How does a small helical protein hold on to a surface made mostly of loops and strands, where aromatic rings lie among charged side chains? It has to cover the greasy patches while giving the nearby charges suitable partners. That is the problem posed by our target, a tellurite resistance protein from Alphaproteobacteria.

The target sequence is: MSYVRWSRNVNSHKTPSNQRPEGLPDGVEPYRQSPVFTQDSVPDAFLQEHNTKDGVWAVIHVDSGKLFFEVPSTGTEKTLEAGDITVAEPVVPHRVEPIGAVSFWVEFWR

We start from this 70-residue minibinder: NDDEDFDEMVMMMYMMMASMLRPIIEWLRSGGSGSPDSEEARRIRRLMREFLEALRELLELLEERAAAQQ

Structure prediction before any mutation:
């Protein structure tokens, strides 16, 4: 199955068991996981600049393929590969773009 | 709050499902390619299965919320 059920539990996604992602302040915790998106299912809104609410970090997990991640206000540009993660900070506009076939999901922290 | 978090998840699911539907509808409007083993036909069938699963998940979320509001 290329699509996994979204839920907070590990059966739908693997939460990295050993790490708290870099860039998260002390005291925030994960509270929601997105569905797994692919190049065919990623919302159009994610391909354009968008942001989370104040106080909400988005931790992007790439399971397979490659995902471009960009934060125009800082000039950040990353190509994420399988196993990579990155953090989108609250309110800061960012976007993603699949590079070919990809699967990725987002874990929200607050 | 929990209501706002739920509404955001539903919107995200809606947007994902809308993205999946576009190529499915286009393939159907073209009459569907003749070969069931073509890469395009396999991709469309995969998307159809994924869309149905997303819809089932959305229904479960809505039912859980309705039960919690009792």
């Amino acid at each position: 199955m290329s699509y996994v059920r979204w839920s907070r539990n590990v059966n739908s996604h693997k939460t990295p068991s050993n790490q708290r992602p870099e860039g998260l302040p002390d005291g925030v915790e994960p509270y929601r996981q997105s569905p797994v998106f692919t190049q065919d299912s990623v919302p159009d809104a994610f391909l354009q600049e968008h942001n989370t609410k104040d106080g909400v970090w988005a931790v992007i997990h790439v399971d397979s393929g490659k995902l471009f991640f960009e934060v125009p206000s800082t000039g950040t540009e990353k190509t994420l590969e399988a196993g990579d993660i990155t953090v989108a900070e609250p309110v800061v506009p960012h976007r993603v773009e699949p590079i070919g076939a990809v699967s990725f999901w987002v874990e929200f922290w607050r | 709050n929990d209501d706002e978090d739920f509404d955001e998840m539903v919107m995200m699911m809606y947007m994902m499902m809308a993205s999946m539907l576009r190529p499915i509808i286009e393939w159907l409007r073209s009459g569907g390619s003749g070969s069931p083993d073509s890469e395009e036909a396999r991709r469309i069938r995969r998307l159809m299965r994924e869309f149905l699963e997303a819809l089932r998940e959305l229904l479960e979320l809505l039912e859980e919320r309705a039960a919690a509001q009792q």

Every structure and outcome here is computed, and none has been measured. The binder's first helix lays methionines against the target's Trp6, Pro35, Phe37 and Phe108, with acidic residues reaching Lys53 and Arg110. Its second helix meets the target's Asp40 and N-terminal stretch. Each trial edits the best design so far, which we call the reference.

## Trial 1: E8D

We begin with E8D, shortening a first-helix glutamate that forms a salt bridge with the target's Lys53. The variant scores above the starting design and becomes the reference. Asp8 keeps the bridge. Elsewhere, the target's Arg8 gains contacts with the binder's Met16 and Glu50, while the binder's Glu60 loses its bridge to Arg5. Perhaps the shorter acid lets the helices settle more favorably.

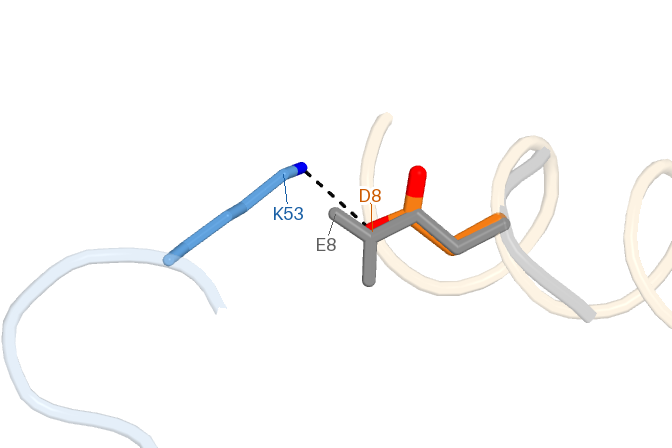
E8D beside the target's Lys53, with the old side chain in gray, the new one in orange and target residues in blue. Dashes in these pictures mark polar contacts in a single prediction; the text counts only contacts that most of the models share.

## Trial 2: L47A

L47A trims a second-helix leucine that rests against the target's Asp40. This scores far below the reference, and the binder can no longer be placed reliably. With only a methyl group left, it may lose both cover for that target loop and support between its own helices.

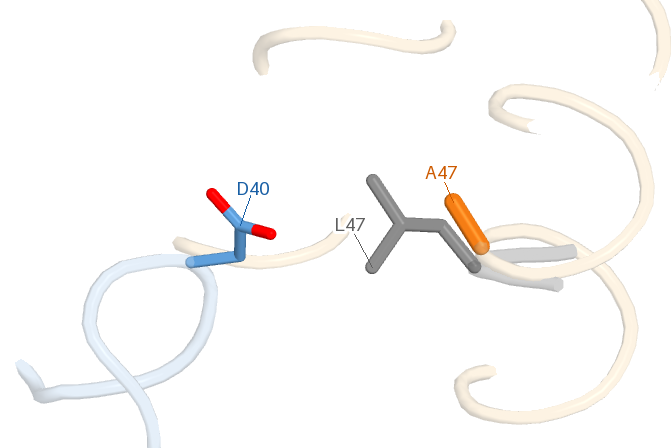
L47A near the target's Asp40.

## Trial 3: P23I and L61Y

Now we pair P23I with L61Y. The binder's Pro23, in the first helix, has no lasting target contact, and its Leu61, in the second, just grazes the target's Trp6. Together the edits score far below the reference. Both add bulk, but the prediction gives no dependable arrangement, so we cannot trace the loss to either.

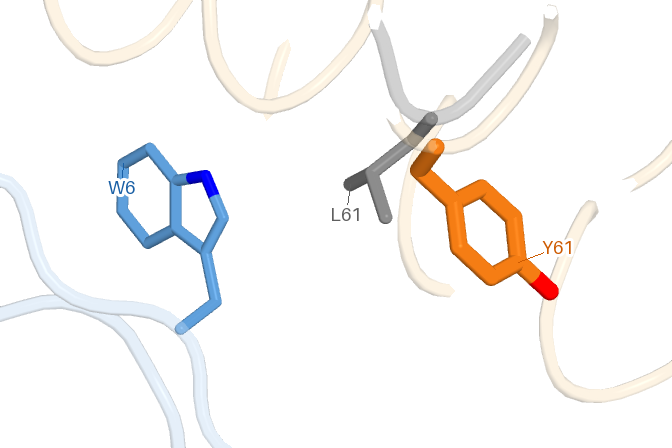
L61Y near the target's Trp6, with the variant laid onto the earlier design's pose.

## Trial 4: E50D and L61Y

Here L61Y comes with E50D. On the binder's second helix, Glu50 bridges to the target's Arg8, and Leu61 brushes Trp6. The pair scores below the reference. Tyr61 lies against the target's Val4 and Trp6, and the binder's Leu58 also reaches Trp6. However, Asp50 finds no steady partner, the binder's Met16 leaves Arg8, and its Arg46 loses a bridge to Asp40. The new packing apparently fails to offset these losses.

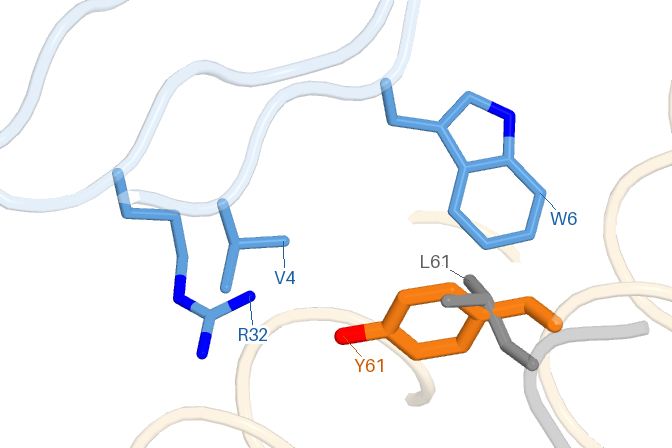
L61Y with the target's Val4, Trp6 and Arg32.

## Trial 5: R22T, L47Q and L61R

Next come R22T, L47Q and L61R. The binder's Arg22 pairs with the target's Asp44, Leu47 leans on Asp40, and Leu61 skims Trp6. The result is far below the reference, with no trustworthy binding geometry. Making Leu47 polar is a plausible cause, given the alanine result, but either companion edit could contribute.

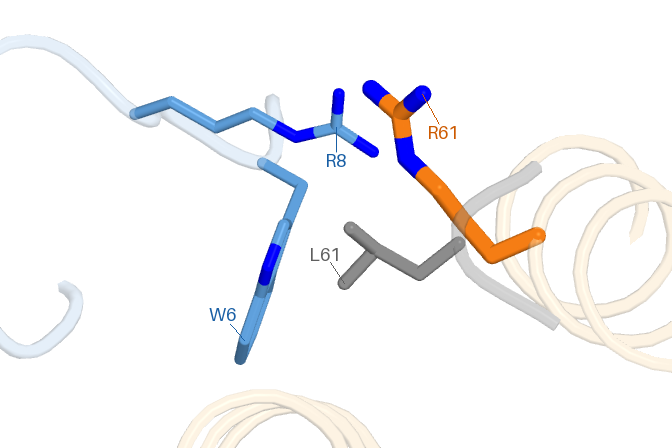
L61R near the target's Trp6 and Arg8.

## Trial 6: M16S

M16S puts a small polar group in the middle of the first helix, where methionine touches the target's Arg8, Pro35, Phe37 and Ser41. It scores far below the reference. Ser16 contacts Phe37 and Pro43 and hydrogen-bonds to the Ser41 backbone, but misses Pro35 and Arg8. The binder's Glu50 also loses its bridge to Arg8. A hydrogen bond seems poor compensation for methionine's nonpolar reach.

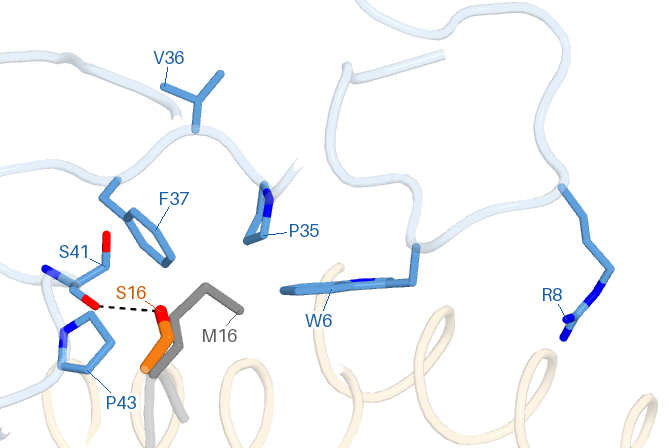
M16S among the target's Arg8, Pro35, Phe37, Ser41 and Pro43.

## Trial 7: E57H

E57H replaces a second-helix glutamate lying against the target's Trp6. This one lands below the reference. The binder shifts, and His57 meets the target's Tyr3 instead. The binder's Met13 comes off Trp6, while Met16 and Glu50 both lose the target's Arg8. The new ring contact probably costs more in neighboring interactions than it supplies.

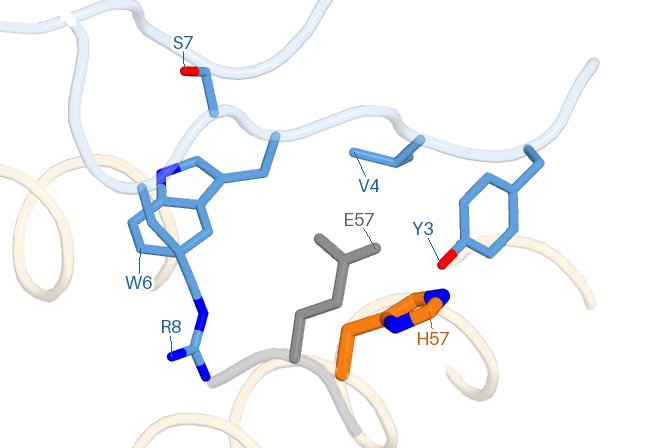
E57H beside the target's Tyr3, Trp6 and Arg8.

## Trial 8: P23I and E50D

We now combine P23I and E50D. The binder's Pro23 makes no steady target contact, while Glu50 bridges to the target's Arg8. This combination scores above the reference, and both edits carry forward.

The binder repositions, bringing Ile23 against the target's Asp40 and leaving Asp50 in faint contact with Met1. Its Met16 contact with Arg8 and its Arg46 bridge to Asp40 disappear. Isoleucine offers nonpolar surface and restores the backbone hydrogen that proline lacks, which may steady the helix, but neither edit is tested alone. Notice that each has already appeared in a lower-scoring pair, both times with L61Y.

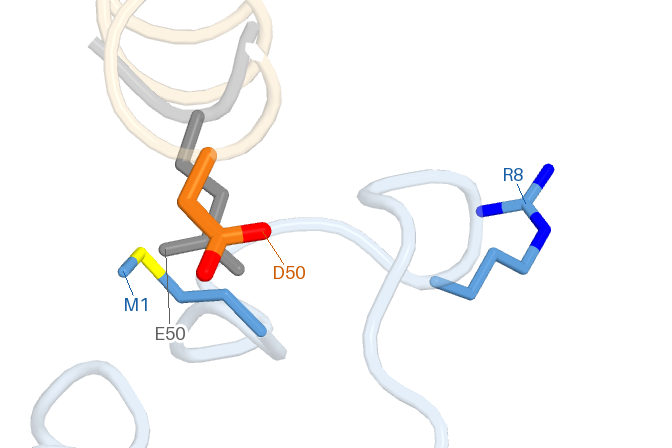
E50D with the target's Met1 and Arg8.

## Trial 9: D8E, I23P and E57D

D8E and I23P restore starting residues, and E57D shortens an acid. In the reference, the binder's Asp8 bridges to the target's Arg32 and Lys53, Ile23 touches Asp40, and Glu57 grazes Tyr3. The variant scores far below it. Glu8 keeps both bridges, and Asp57 hydrogen-bonds to Tyr3 and pairs with Arg5, but Pro23 loses Asp40. Undoing earlier edits may explain the drop despite the added polar contacts, although we cannot separate the effects.

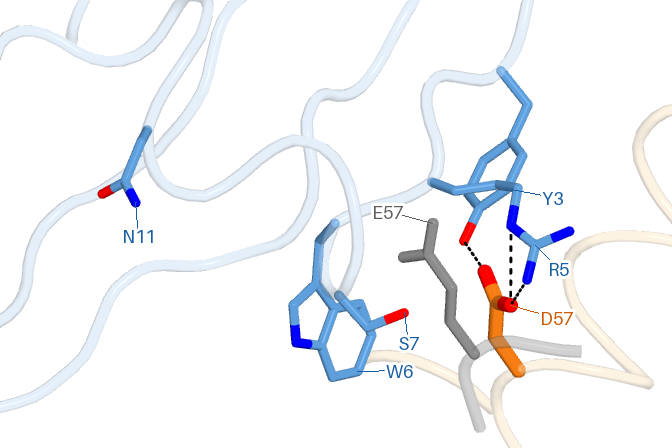
E57D near the target's Tyr3 and Arg5.

## Trial 10: M16S

We try M16S on the current reference, whose Met16 touches the target's Pro35, Phe37 and Ser41. It scores below the reference, though less steeply than before. The binder shifts, and Ser16 again touches Phe37 and hydrogen-bonds to the Ser41 backbone without reaching Pro35. In both settings, serine looks too small to fill this space.

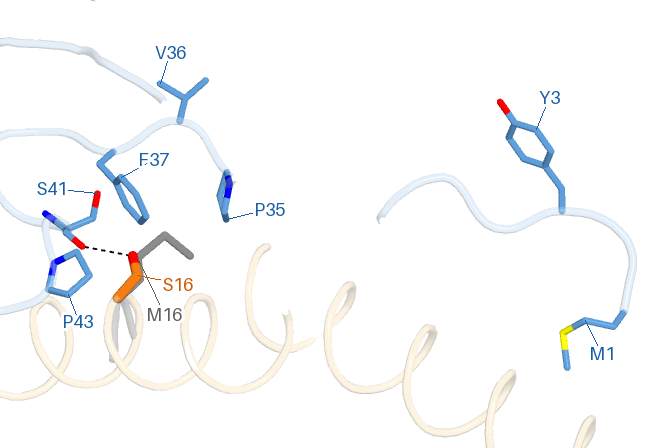
M16S with the target's Pro35, Phe37 and Ser41.

## Trial 11: S35D

S35D adds a charge in the loop joining the binder's helices, where serine has no regular contact with the target. It scores about level with the reference, which we keep. Asp35 finds no partner either, so the charge probably sits too far away to matter.

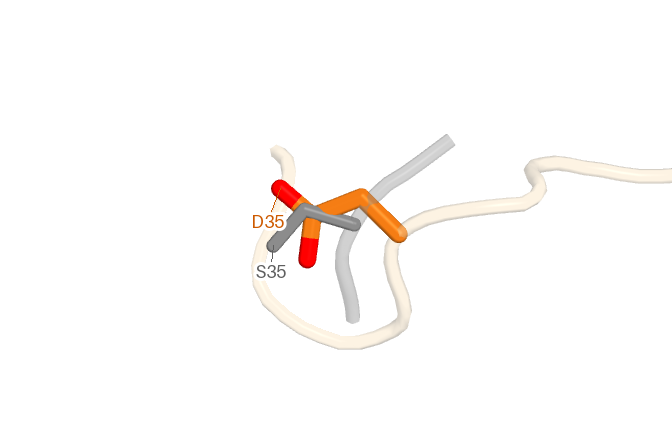
S35D, with no target residue close enough to be drawn.

## Trial 12: M16L

M16L keeps a hydrophobic residue at the binder position facing the target's Pro35, Phe37 and Ser41. The design falls far below the reference, and its placement becomes uncertain. Hydrophobicity alone therefore seems insufficient. Leucine is branched and shorter, whereas methionine's slender, flexible chain may be able to follow the contour of the target loop.

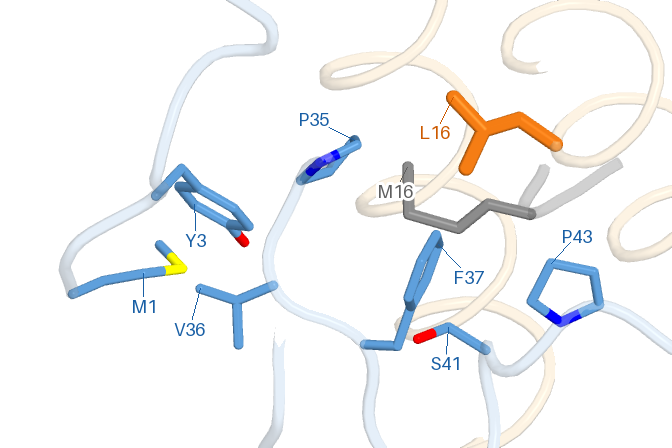
M16L near the target's Pro35, Phe37 and Ser41.

## Trial 13: D8L

D8L removes the binder carboxylate that pairs with the target's Arg32 and Lys53. The variant comes in below the reference. Leu8 turns to the target's Phe108, both bridges vanish, and the binder's Met12 loses Phe37. With basic side chains close by, an acid appears more useful here than extra nonpolar contact.

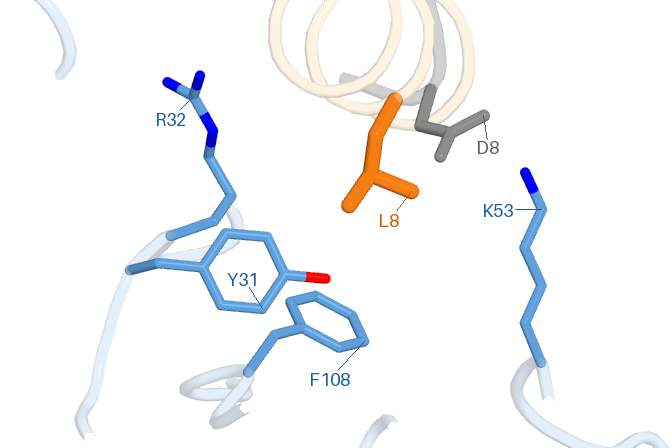
D8L among the target's Tyr31, Arg32, Lys53 and Phe108.

## Trial 14: M9T, M15E and E64A

Here we make M9T, M15E and E64A. On the first helix, Met9 touches the target's Trp6 and Arg32, and Met15 touches Pro43. On the second, Glu64 has no steady target partner. The trio scores above the reference and takes its place.

Thr9 keeps Trp6 and Glu15 keeps Pro43, while Ala64 stays off the target. The binder's Met12 gains the target's Phe46, although Asp8 loses Arg32. A smaller residue at position 9 might let the helix seat better, but the gain belongs to the edits as a group.

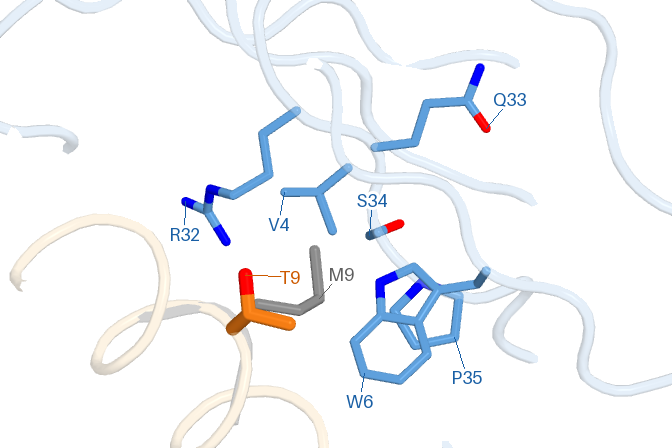
M9T beside the target's Trp6 and Arg32.

## Trial 15: E4P, M16N and E57Y

Next we make E4P, M16N and E57Y. The binder's Glu4 bridges to the target's Lys53, Met16 covers Pro35, Phe37 and Ser41, and Glu57 lightly touches Trp6 and Ser7. This design scores far below the reference.

The binder moves. Pro4 meets the target's Val56 and Arg110, Asn16 touches Pro43 and hydrogen-bonds to the Ser41 backbone, and Tyr57 lies along Gln33 to Pro35, bonding to the Gln33 backbone. The binder's Asp3 gains a bridge to Arg32, but Asp5 loses Arg110, Thr9 loses Trp6, and Met12 loses Pro35. Removing Met16 is a likely contributor, given the single edits there.

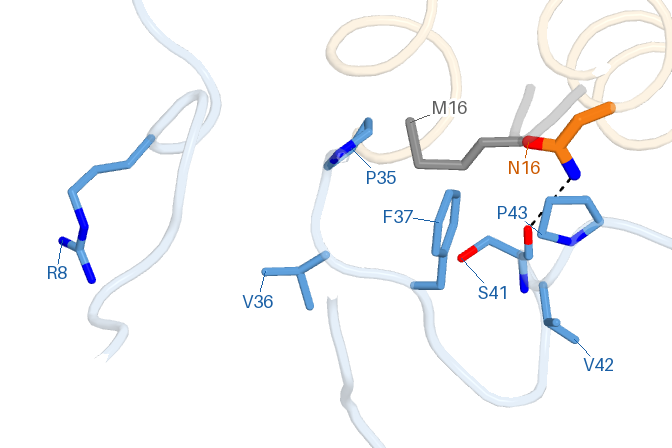
M16N with the target's Pro35, Phe37, Ser41 and Pro43.

## Trial 16: D5N, D8N and T9L

D5N, D8N and T9L all alter the start of the first helix. The binder's Asp5 touches the target's Tyr31 and bridges to Arg110, Asp8 pairs with Lys53, and Thr9 meets Trp6. The variant scores far below the reference and yields no reliable complex. Neutral amides cannot form those salt bridges, which may explain the loss, though the larger Leu9 could also matter.

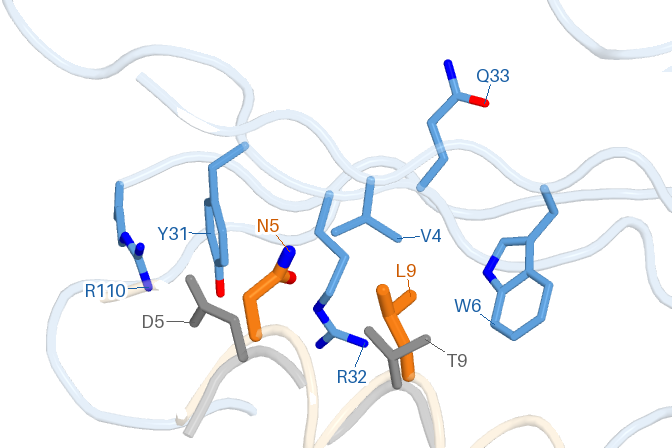
D5N and T9L near the target's Trp6, Tyr31 and Arg110, with the variant laid onto the earlier design's pose.

## What the target asks for

The overall best is the design from trial 14, carrying E8D, M9T, M15E, P23I, E50D and E64A. It scores far above the start, with a confidently predicted interface.

Its sequence is: NDDEDFDDTVMMMYEMMASMLRIIIEWLRSGGSGSPDSEEARRIRRLMRDFLEALRELLELLEARAAAQQ

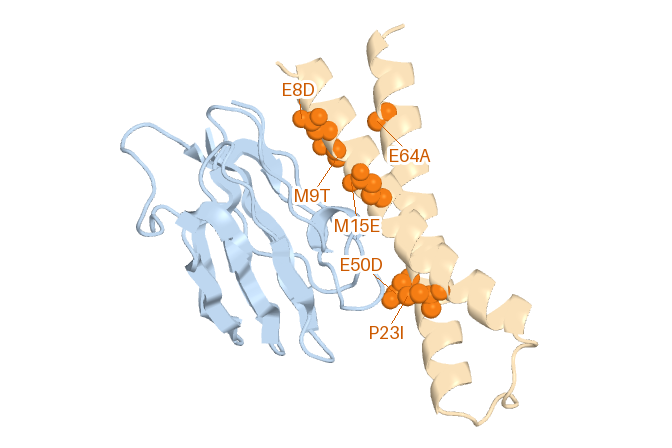
The final complex, with the target in pale blue, the binder in pale orange and side chains that differ from the start as orange spheres.

The predictions favor a methionine-rich center on the binder's first helix. Met16, against the target's Pro35, Phe37 and Ser41, has the clearest support, since both serine and leucine score below it. The binder's Met12 reaches the target's Phe37, Phe46 and Phe108, and its Ser19 hydrogen-bonds to the Val42 backbone, though neither is edited here.

At one edge, the predictions favor acids facing the target's Lys53 and Arg110. The binder's Glu4, Asp5 and Asp8 supply them, with aspartate preferred at position 8 over glutamate or leucine. At the other edge, they favor the binder's Leu47 beside the target's Asp40, which its Ile23 and Arg43 also meet. The target's Trp6 is covered by the binder's Thr9, Met13 and Leu61.

On this computed evidence, avoid replacing the binder's Met16, shrinking Leu47 or neutralizing the acidic edge. Be cautious, too, with rings at binder positions 57 and 61, where every variant carrying one scores below its reference, even when the ring finds new contacts.